Client: What is the target, and where does the binder sit?

Consultant: It is a DUF4160 domain-containing protein from Geomonas, or possibly one domain of it. The site spans several strands and nearby loops, including the N-terminus.

Client: The target sequence is: MPIISMFFGVIVYMFSHEEKGPSPPHVHAAYGDDYAIFSIQDGVLLEGKLPENKQILVQAWIEIHKEDLQADWCLAVSGQTPLPIKPLD

The starting nanobody is: QVQLQESGGGLVQAGGSLRLSCKASGIISSIDAMTWYRQAPGKERELVALIDTNGYTNTVDSVKGRFTISRDNVQNTVYLEMNNLKPEDTAVYYCNAENVRRFKNYWGQGTQVTVSS

In silico complex, binder last:
């Protein structure tokens, strides 16, 4: 488990040791009391919600850093700690 | 269910230091991250600093270099060490614990920090 980025009040997490069956590569995002899960591959909201403006920021951040996120996902599924990724600025 | 208790707030002169504490109790194995927020009068609550279970930390730019977040896993306590305090740091400081995978969080009651010039 770690936090991999933080920007505009959004905290982005990627958990090590994902133990579910086949699931798309994803990140968790938290904003205040709101939580969501986004696909790394296409940025779609998989579960939960954020305020619309924050959701747009997370989706843009995912697109910008897609290759780094995919590499982090490989670390996560192998039980290693994902590395921090540059925040959206 | 998690309970959080903040302490360490108070009145301090500009340039001074305070250390805030947030003690967690209850089902603390479910906590993914601990976060400090603050809310100044007339302003929205804002993120200040965070620490996750692996010890990763981050702080917002406005307090970077002045505030340090740390954790004592034996005491289940997170600290916010605040140095070189400024009047604009005056706020109620809140501790938050997150169970991200269950879309849950828990708030403390808050502790007042007042920085006088």
């Amino acid at each position: 488990m770690p936090i991999i980025s933080m920007f505009f009040g959004v905290i982005v997490y990627m958990f090590s040791h994902e133990e579910k069956g086949p699931s798309p590569p994803h990140v968790h995002a938290a904003y205040g009391d709101d939580y969501a899960i986004f696909s790394i591959q296409d940025g779609v909201l998989l579960e939960g919600k954020l305020p619309e403006n924050k959701q747009i920021l997370v989706q843009a951040w995912i697109e910008i850093h897609k290759e780094d996120l995919q590499a982090d996902w490989c670390l996560a599924v192998s039980g290693q700690t994902p590395l921090p990724i540059k925040p959206l600025d | 269910q998690v309970q959080l208790q903040e302490s360490g707030g108070g009145l301090v002169q500009a340039g001074g230091s305070l250390r805030l504490s947030c003690k967690a109790s209850g089902i603390i194995s479910s906590i993914d991250a601990m976060t400090w927020y603050r809310q100044a009068p007339g302003k929205e609550r804002e993120l200040v600093a965070l620490i996750d279970t692996n010890g990763y930390t981050n702080t917002v730019d406005s307090v970077k270099g002045r505030f340090t977040i740390s954790r004592d896993n034996v005491q289940n306590t997170v600290y916010l060490e605040m140095n070189n305090l400024k009047p604009e740091d005056t706020a109620v400081y809140y501790c938050n614990a997150e169970n991200v995978r269950r879309f849950k969080n828990y708030w403390g009651q808050g502790t007042q920090v007042t920085v006088s010039s």

Consultant: Numbering runs sequentially along each chain, with no antibody scheme. All structures and binding effects here are computed and would need confirming by experiment. Each mutant is compared with the baseline, the best design so far.

Client: What does Tyr56Phe in CDR2 do?

Consultant: It is predicted to be neutral. Tyr56 rests against the target's Ile3 and Pro84, while Phe keeps only Ile3. The hydroxyl and the Pro84 contact seem dispensable, and the baseline stays.

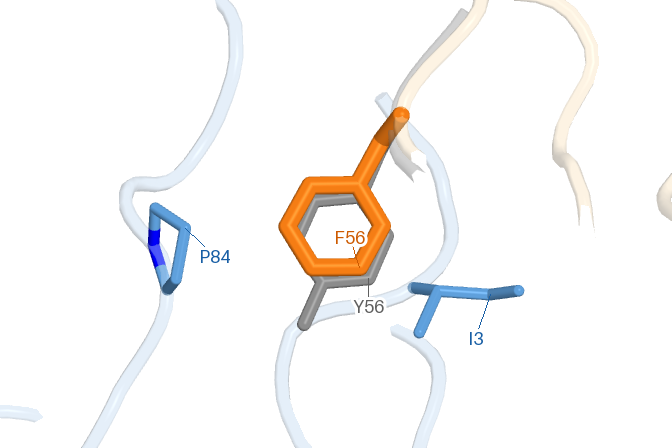
Tyr56Phe beside target Ile3 and Pro84, with the old side chain gray, the new one orange and target residues blue. In every panel, a dashed line is a polar contact in that particular model; only those that persist from model to model count as bonds in the text.

Client: And Asn105Ser in CDR3?

Consultant: That is predicted to be harmless, with no gain. Asn105 hydrogen-bonds to the target's Asp33 and Gly32 backbone. Ser keeps the Asp33 bond and trades the other for contact with target Tyr35, while the binder's Tyr56 leaves Pro84. Asn stays.

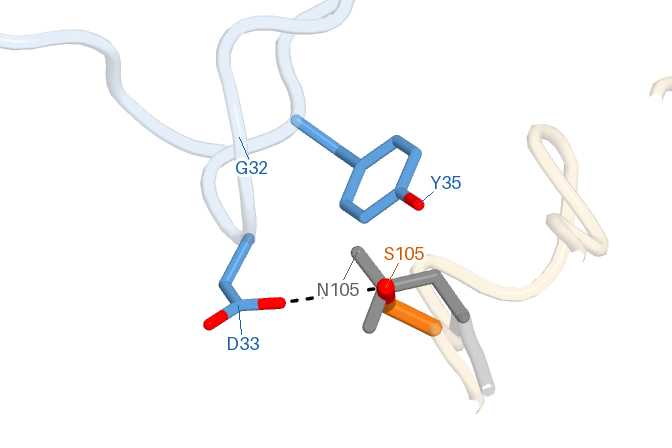
Asn105Ser with target Gly32, Asp33 and Tyr35.

Client: What about Asp52Leu with Tyr56Met, both in CDR2?

Consultant: The pair is predicted to be very harmful, leaving no reliable binding mode. Both original residues touch the target's Ile3, and Asp52 also hydrogen-bonds to its backbone. A leucine side chain cannot make that bond, though either mutation could be responsible.

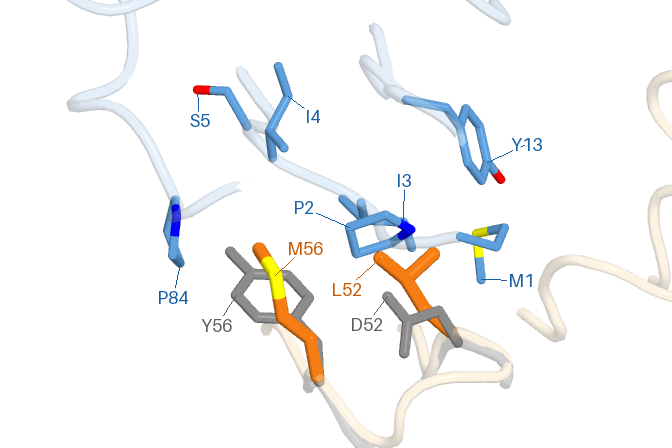
Asp52Leu and Tyr56Met laid onto the baseline pose, near target Met1, Ile3 and Pro84.

Client: Glu98Leu with Asn105Phe, in CDR3?

Consultant: Predicted affinity is far lower, and the nanobody's placement becomes uncertain. Glu98 hydrogen-bonds to the target's Tyr13 and Tyr35, and Asn105 to Gly32 and Asp33. Two hydrophobic side chains probably leave those polar groups poorly partnered.

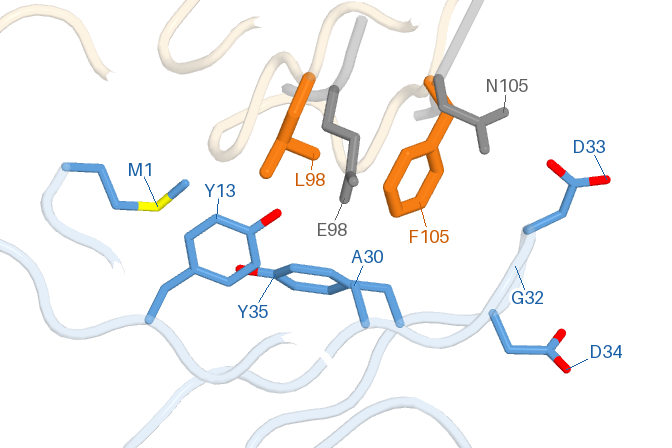
Glu98Leu and Asn105Phe with target Tyr13, Gly32, Asp33 and Tyr35.

Client: How about Glu98Lys with Phe103Ile?

Consultant: This CDR3 mutant is predicted to impair binding severely, with no dependable pose. It reverses the charge beside the target's tyrosines and removes the ring that lies across target Tyr35, Ala36, Ile37, Glu47 and Gly48. Isoleucine may cover that patch poorly, but the two effects cannot be separated.

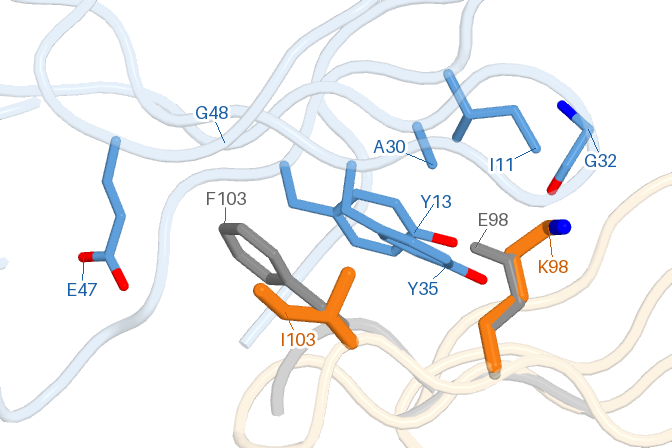
Glu98Lys and Phe103Ile laid onto the baseline pose, near target Tyr13, Tyr35, Glu47 and Gly48.

Client: What happens with Leu50Trp in CDR2?

Consultant: It is predicted to be deleterious. Leu50 nestles among the target's Ile3, Met6 and Ile11, and Trp loses Ile11. The binder's Thr53, Tyr56 and Asn58 also lose contact with Met1, Pro84 and Met6, respectively, suggesting that the large ring props the surfaces apart.

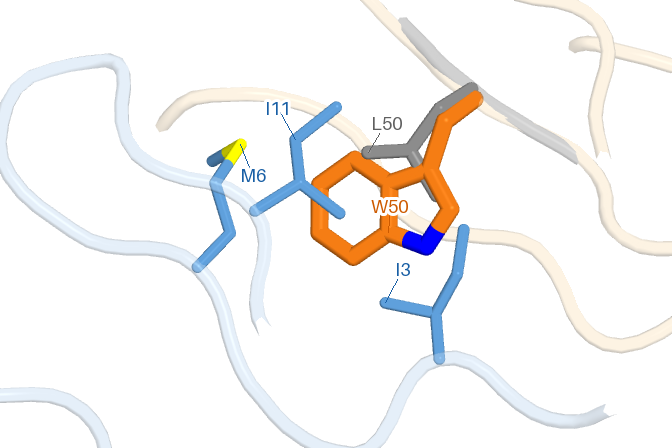
Leu50Trp with target Ile3, Met6 and Ile11.

Client: And Asp32Gly in CDR1 with Asp52Val?

Consultant: Together they are predicted to be strongly deleterious, and no convincing complex emerges. Gly removes the side chain that meets the target's Met1 and Phe15, and Val cannot reproduce Asp52's bond to the Ile3 backbone. Either loss may loosen the grip on the target's N-terminus.

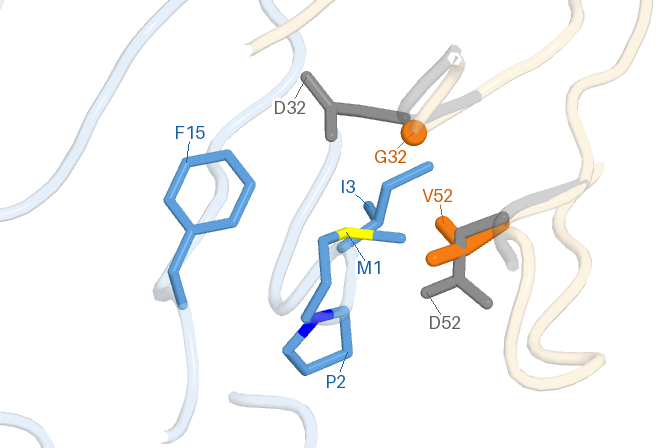
Asp32Gly and Asp52Val laid onto the baseline pose, near target Met1, Ile3 and Phe15.

Client: Asn58Asp in CDR2 with Arg101Gly in CDR3?

Consultant: Predicted affinity is much lower, and the pose is unresolved. Asn58 touches the target's Met6, and Arg101 leans on Phe15. A new charge beside methionine could be costly, as could losing the long arginine side chain and loosening the loop with glycine.

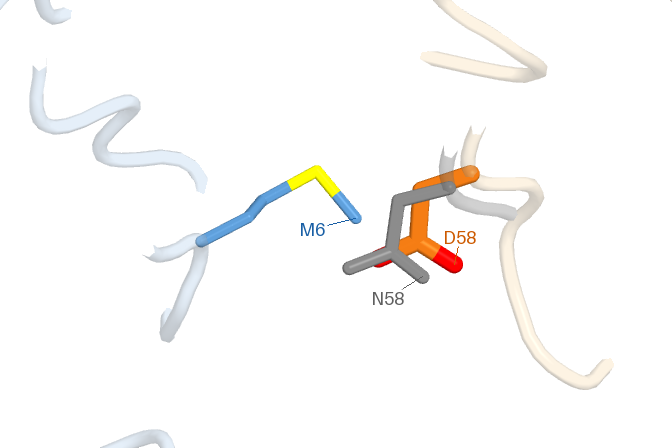
Asn58Asp beside target Met6.

Client: What of Asp52Ala with Asn105Tyr?

Consultant: This mutant is predicted to be very harmful, with no trustworthy placement. Ala cannot bond to the target's Ile3 backbone, and Tyr may be too bulky where Asn meets target Gly32 and Asp33. Polar anchors in two loops change at once, so neither takes the blame alone.

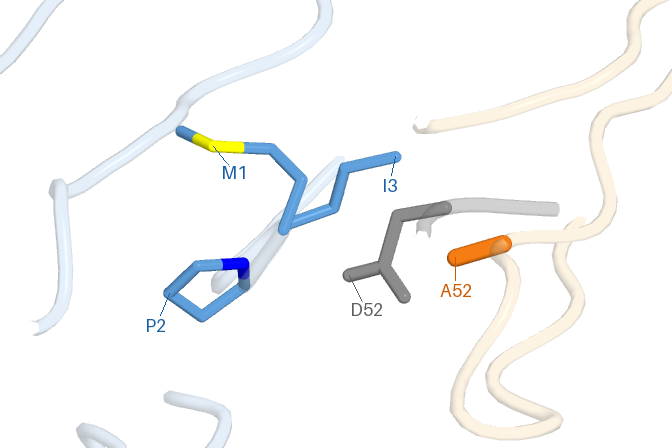
Asp52Ala with target Met1, Pro2 and Ile3.

Client: What does Asn99Asp in CDR3 do?

Consultant: It is predicted to improve binding, and it becomes the baseline. Neither Asn nor Asp holds a lasting contact with the target. Elsewhere, the binder's Thr53 leaves Met1 and Glu98 loses its bond to Tyr13, so the contacts do not explain the gain. An effect on loop shape or overall charge is possible.

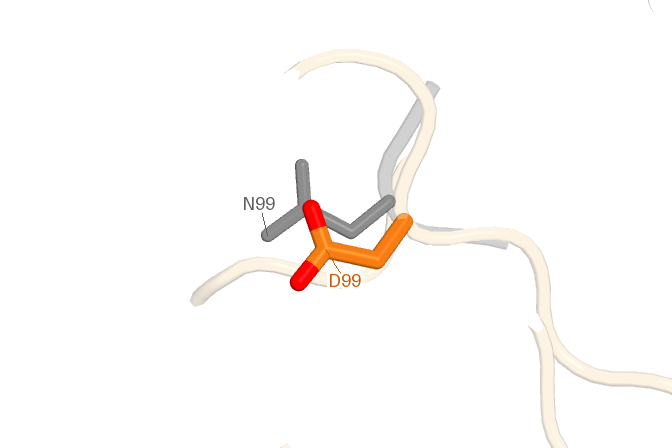
Asn99Asp, with no target residue close enough to draw.

Client: On that baseline, Leu50Gly with Asp52Ser?

Consultant: The pair is predicted to impair binding greatly. Gly50 only grazes the target's Met6, losing leucine's contacts with Ile3 and Ile11. Ser52 just brushes Ile3 and Met6, without aspartate's backbone bond or Pro2 contact. The nanobody shifts: its framework Leu47 moves from target Met6 and Ile11 to Phe8, and its Ala33 from Tyr13 to Ile11. The original pair appears to hold the pose in place.

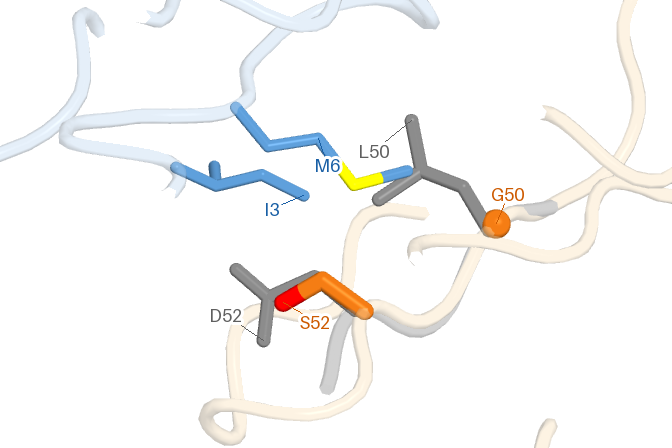
Leu50Gly and Asp52Ser near target Ile3 and Met6, with the old binder laid onto the new pose.

Client: What about Asn105Ser with Asp99 in place?

Consultant: Here it is predicted to be harmful. As before, Ser keeps the bond to target Asp33, loses the Gly32 backbone and touches Tyr35. This time the binder's Glu98 also switches its hydrogen bond from Tyr35 to Tyr13, so the cost may come from the surrounding network.

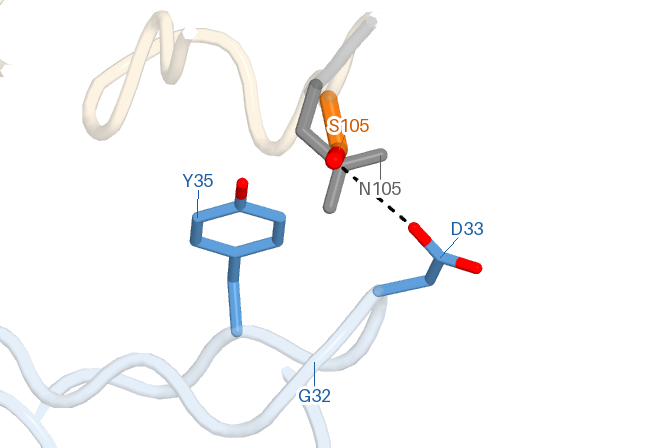
Asn105Ser with target Gly32, Asp33 and Tyr35.

Client: And Lys104Asn in CDR3?

Consultant: That is predicted to be neutral. Position 104 bonds to the target's Tyr35 through its own backbone, which either residue can supply. The binder's Asn105 gains a bond to Tyr35 without evident benefit, and Lys stays.

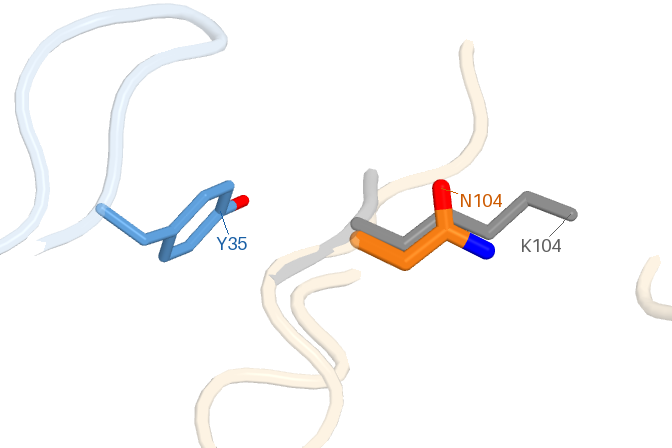
Lys104Asn beside target Tyr35.

Client: How does Arg101Tyr fare?

Consultant: Its predicted affinity is lower. Arg101 lies against the target's Phe15, whereas Tyr loses that contact and only skims Glu19. A long, flexible side chain seems to reach Phe15 better than a rigid ring does.

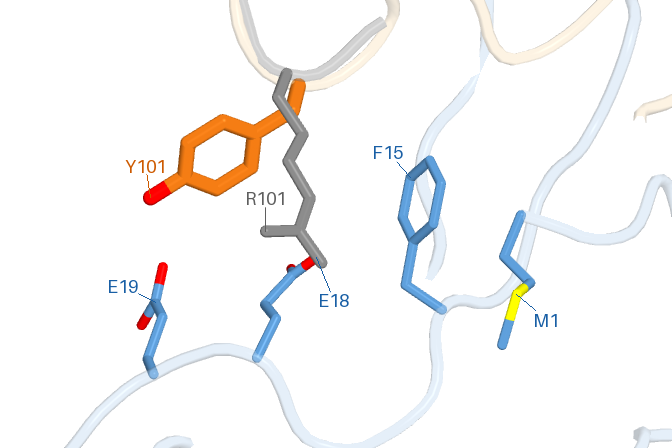
Arg101Tyr with target Met1, Phe15, Glu18 and Glu19.

Client: What about Ala33Ser in CDR1 with Glu98Gln?

Consultant: The pair is predicted to be beneficial and joins Asp99 in the baseline. The binder's Ser33 keeps alanine's contact with target Tyr13 and adds a hydrogen bond to it. Gln98 gives up glutamate's bond to Tyr35 and only lightly touches both tyrosines, while the binder's Asn105 gains contact with Tyr35. The new bond may help, as may removing a charge from the interface, but neither mutation is tested alone.

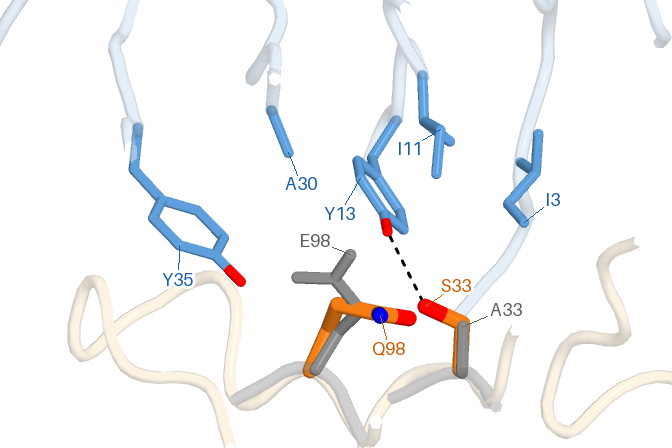
Ala33Ser and Glu98Gln with target Ile11, Tyr13 and Tyr35.

Client: And Asn105Ser in this setting?

Consultant: It is predicted to be harmless. Ser now keeps the bond to the target's Gly32 backbone and bonds to Tyr35, while merely touching Asp33. The binder's Gln98 settles against Tyr35, and Phe103 leaves Ala36. These exchanges seem to balance, so Asn remains.

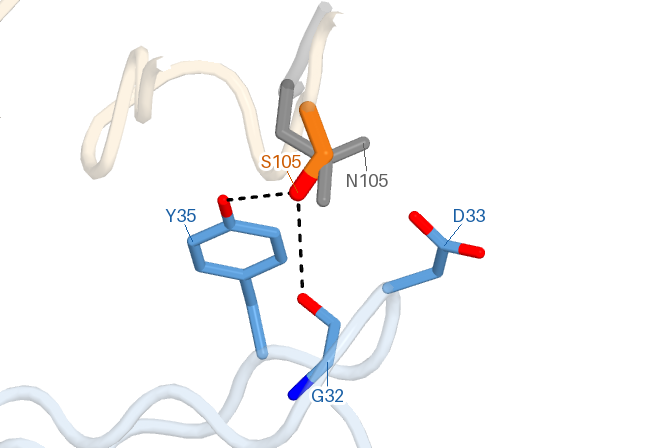
Asn105Ser with target Gly32, Asp33 and Tyr35.

Client: Asp52Asn with Val100Tyr in CDR3?

Consultant: This mutant is predicted to be highly deleterious, with no well-defined pose. Val100 fits among the target's Tyr13, Phe15, His28 and Tyr35, where tyrosine may be too large. Asn52 resembles Asp in shape but lacks its charge and could weaken the bond to the Ile3 backbone.

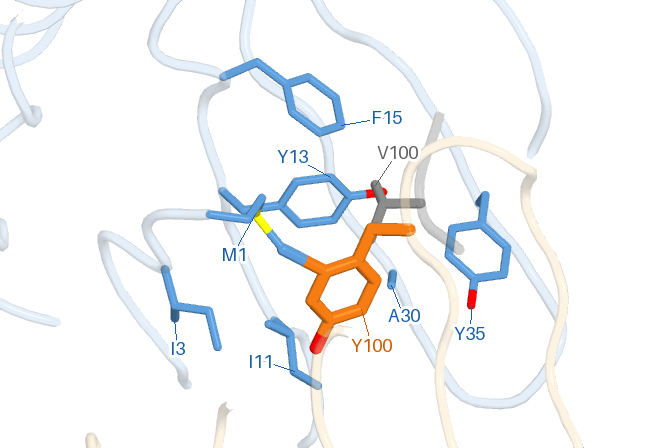
Val100Tyr with target Tyr13, Phe15 and Tyr35.

Client: What does Asp32Trp do?

Consultant: It is predicted to impair binding sharply. Trp still touches the target's Met1 and Phe15, as Asp does. In CDR3, Phe103 loses target Ala36 and Asn105 loses Tyr35, while Gln98 gains a bond to Tyr13. These modest changes hardly explain so large a drop, though added bulk or lost charge may contribute.

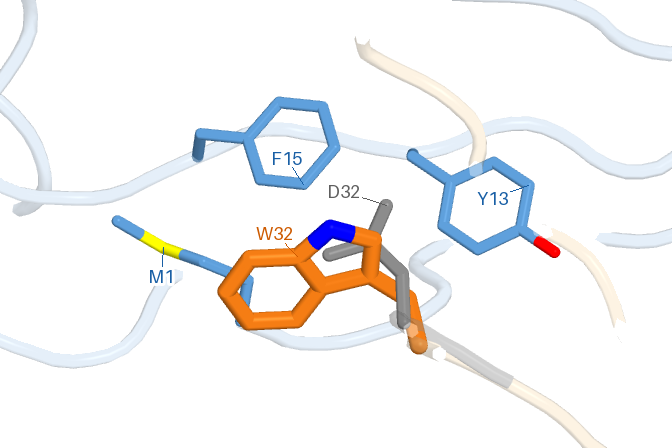
Asp32Trp with target Met1, Tyr13 and Phe15.

Client: And Ser33Ile?

Consultant: Predicted affinity is far lower, and the model finds no credible pose. Ile cannot make serine's hydrogen bond to the target's Tyr13. Since Ala also lacks that bond yet fits, crowding by the larger, branched side chain is the likelier cause.

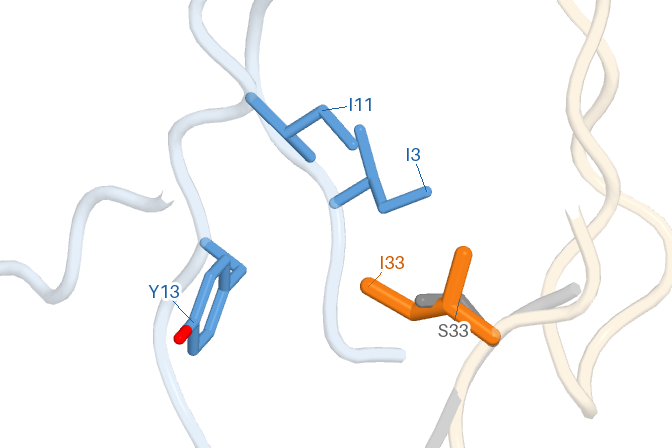
Ser33Ile with target Ile3, Ile11 and Tyr13.

Client: Which design comes out best overall?

Consultant: The one carrying Ala33Ser, Glu98Gln and Asn99Asp. Its predicted binding is far better than the starting nanobody's, and its interface is modelled with confidence.

Its sequence is: QVQLQESGGGLVQAGGSLRLSCKASGIISSIDSMTWYRQAPGKERELVALIDTNGYTNTVDSVKGRFTISRDNVQNTVYLEMNNLKPEDTAVYYCNAQDVRRFKNYWGQGTQVTVSS

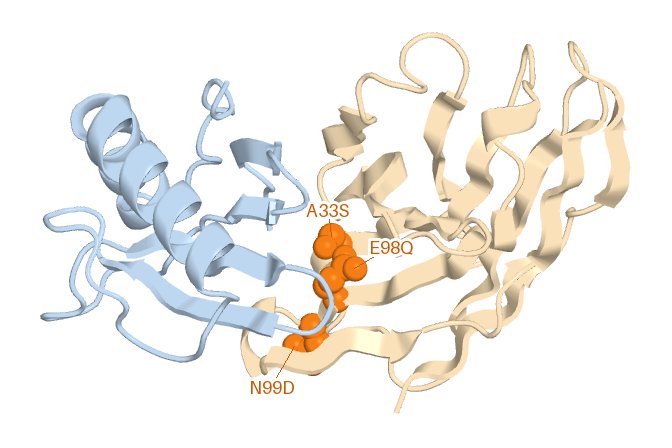
The final complex, with the target pale blue, the binder pale orange and side chains that differ from the start as orange spheres.

Client: So what does this target want from a binder?

Consultant: The predictions favor medium-sized hydrophobic side chains, the binder's Leu47 and Leu50, over target Met6 and Ile11, with Asp52 bonding to the Ile3 backbone. Around the target's Tyr13, Phe15 and Tyr35, they favor a small residue at binder position 33, compact Val100, long Arg101 and aromatic Phe103. Ser33 paired with Gln98 does best, and Asp99 helps without a steady contact.

Near the target's Gly32 and Asp33, the preference is for a small polar residue at binder position 105, with Asn more dependable than Ser, alongside framework Trp107 bonding to Asp33. Binder position 56 tolerates Phe, and 104 tolerates Asn.

The predictions argue against extra bulk at binder positions 32, 33 and 50, and against Tyr at 101. Replacing Asp52, Val100 or Phe103, putting Leu or Lys at 98, or putting a ring at 105 also looks risky, though that evidence comes only from paired mutations.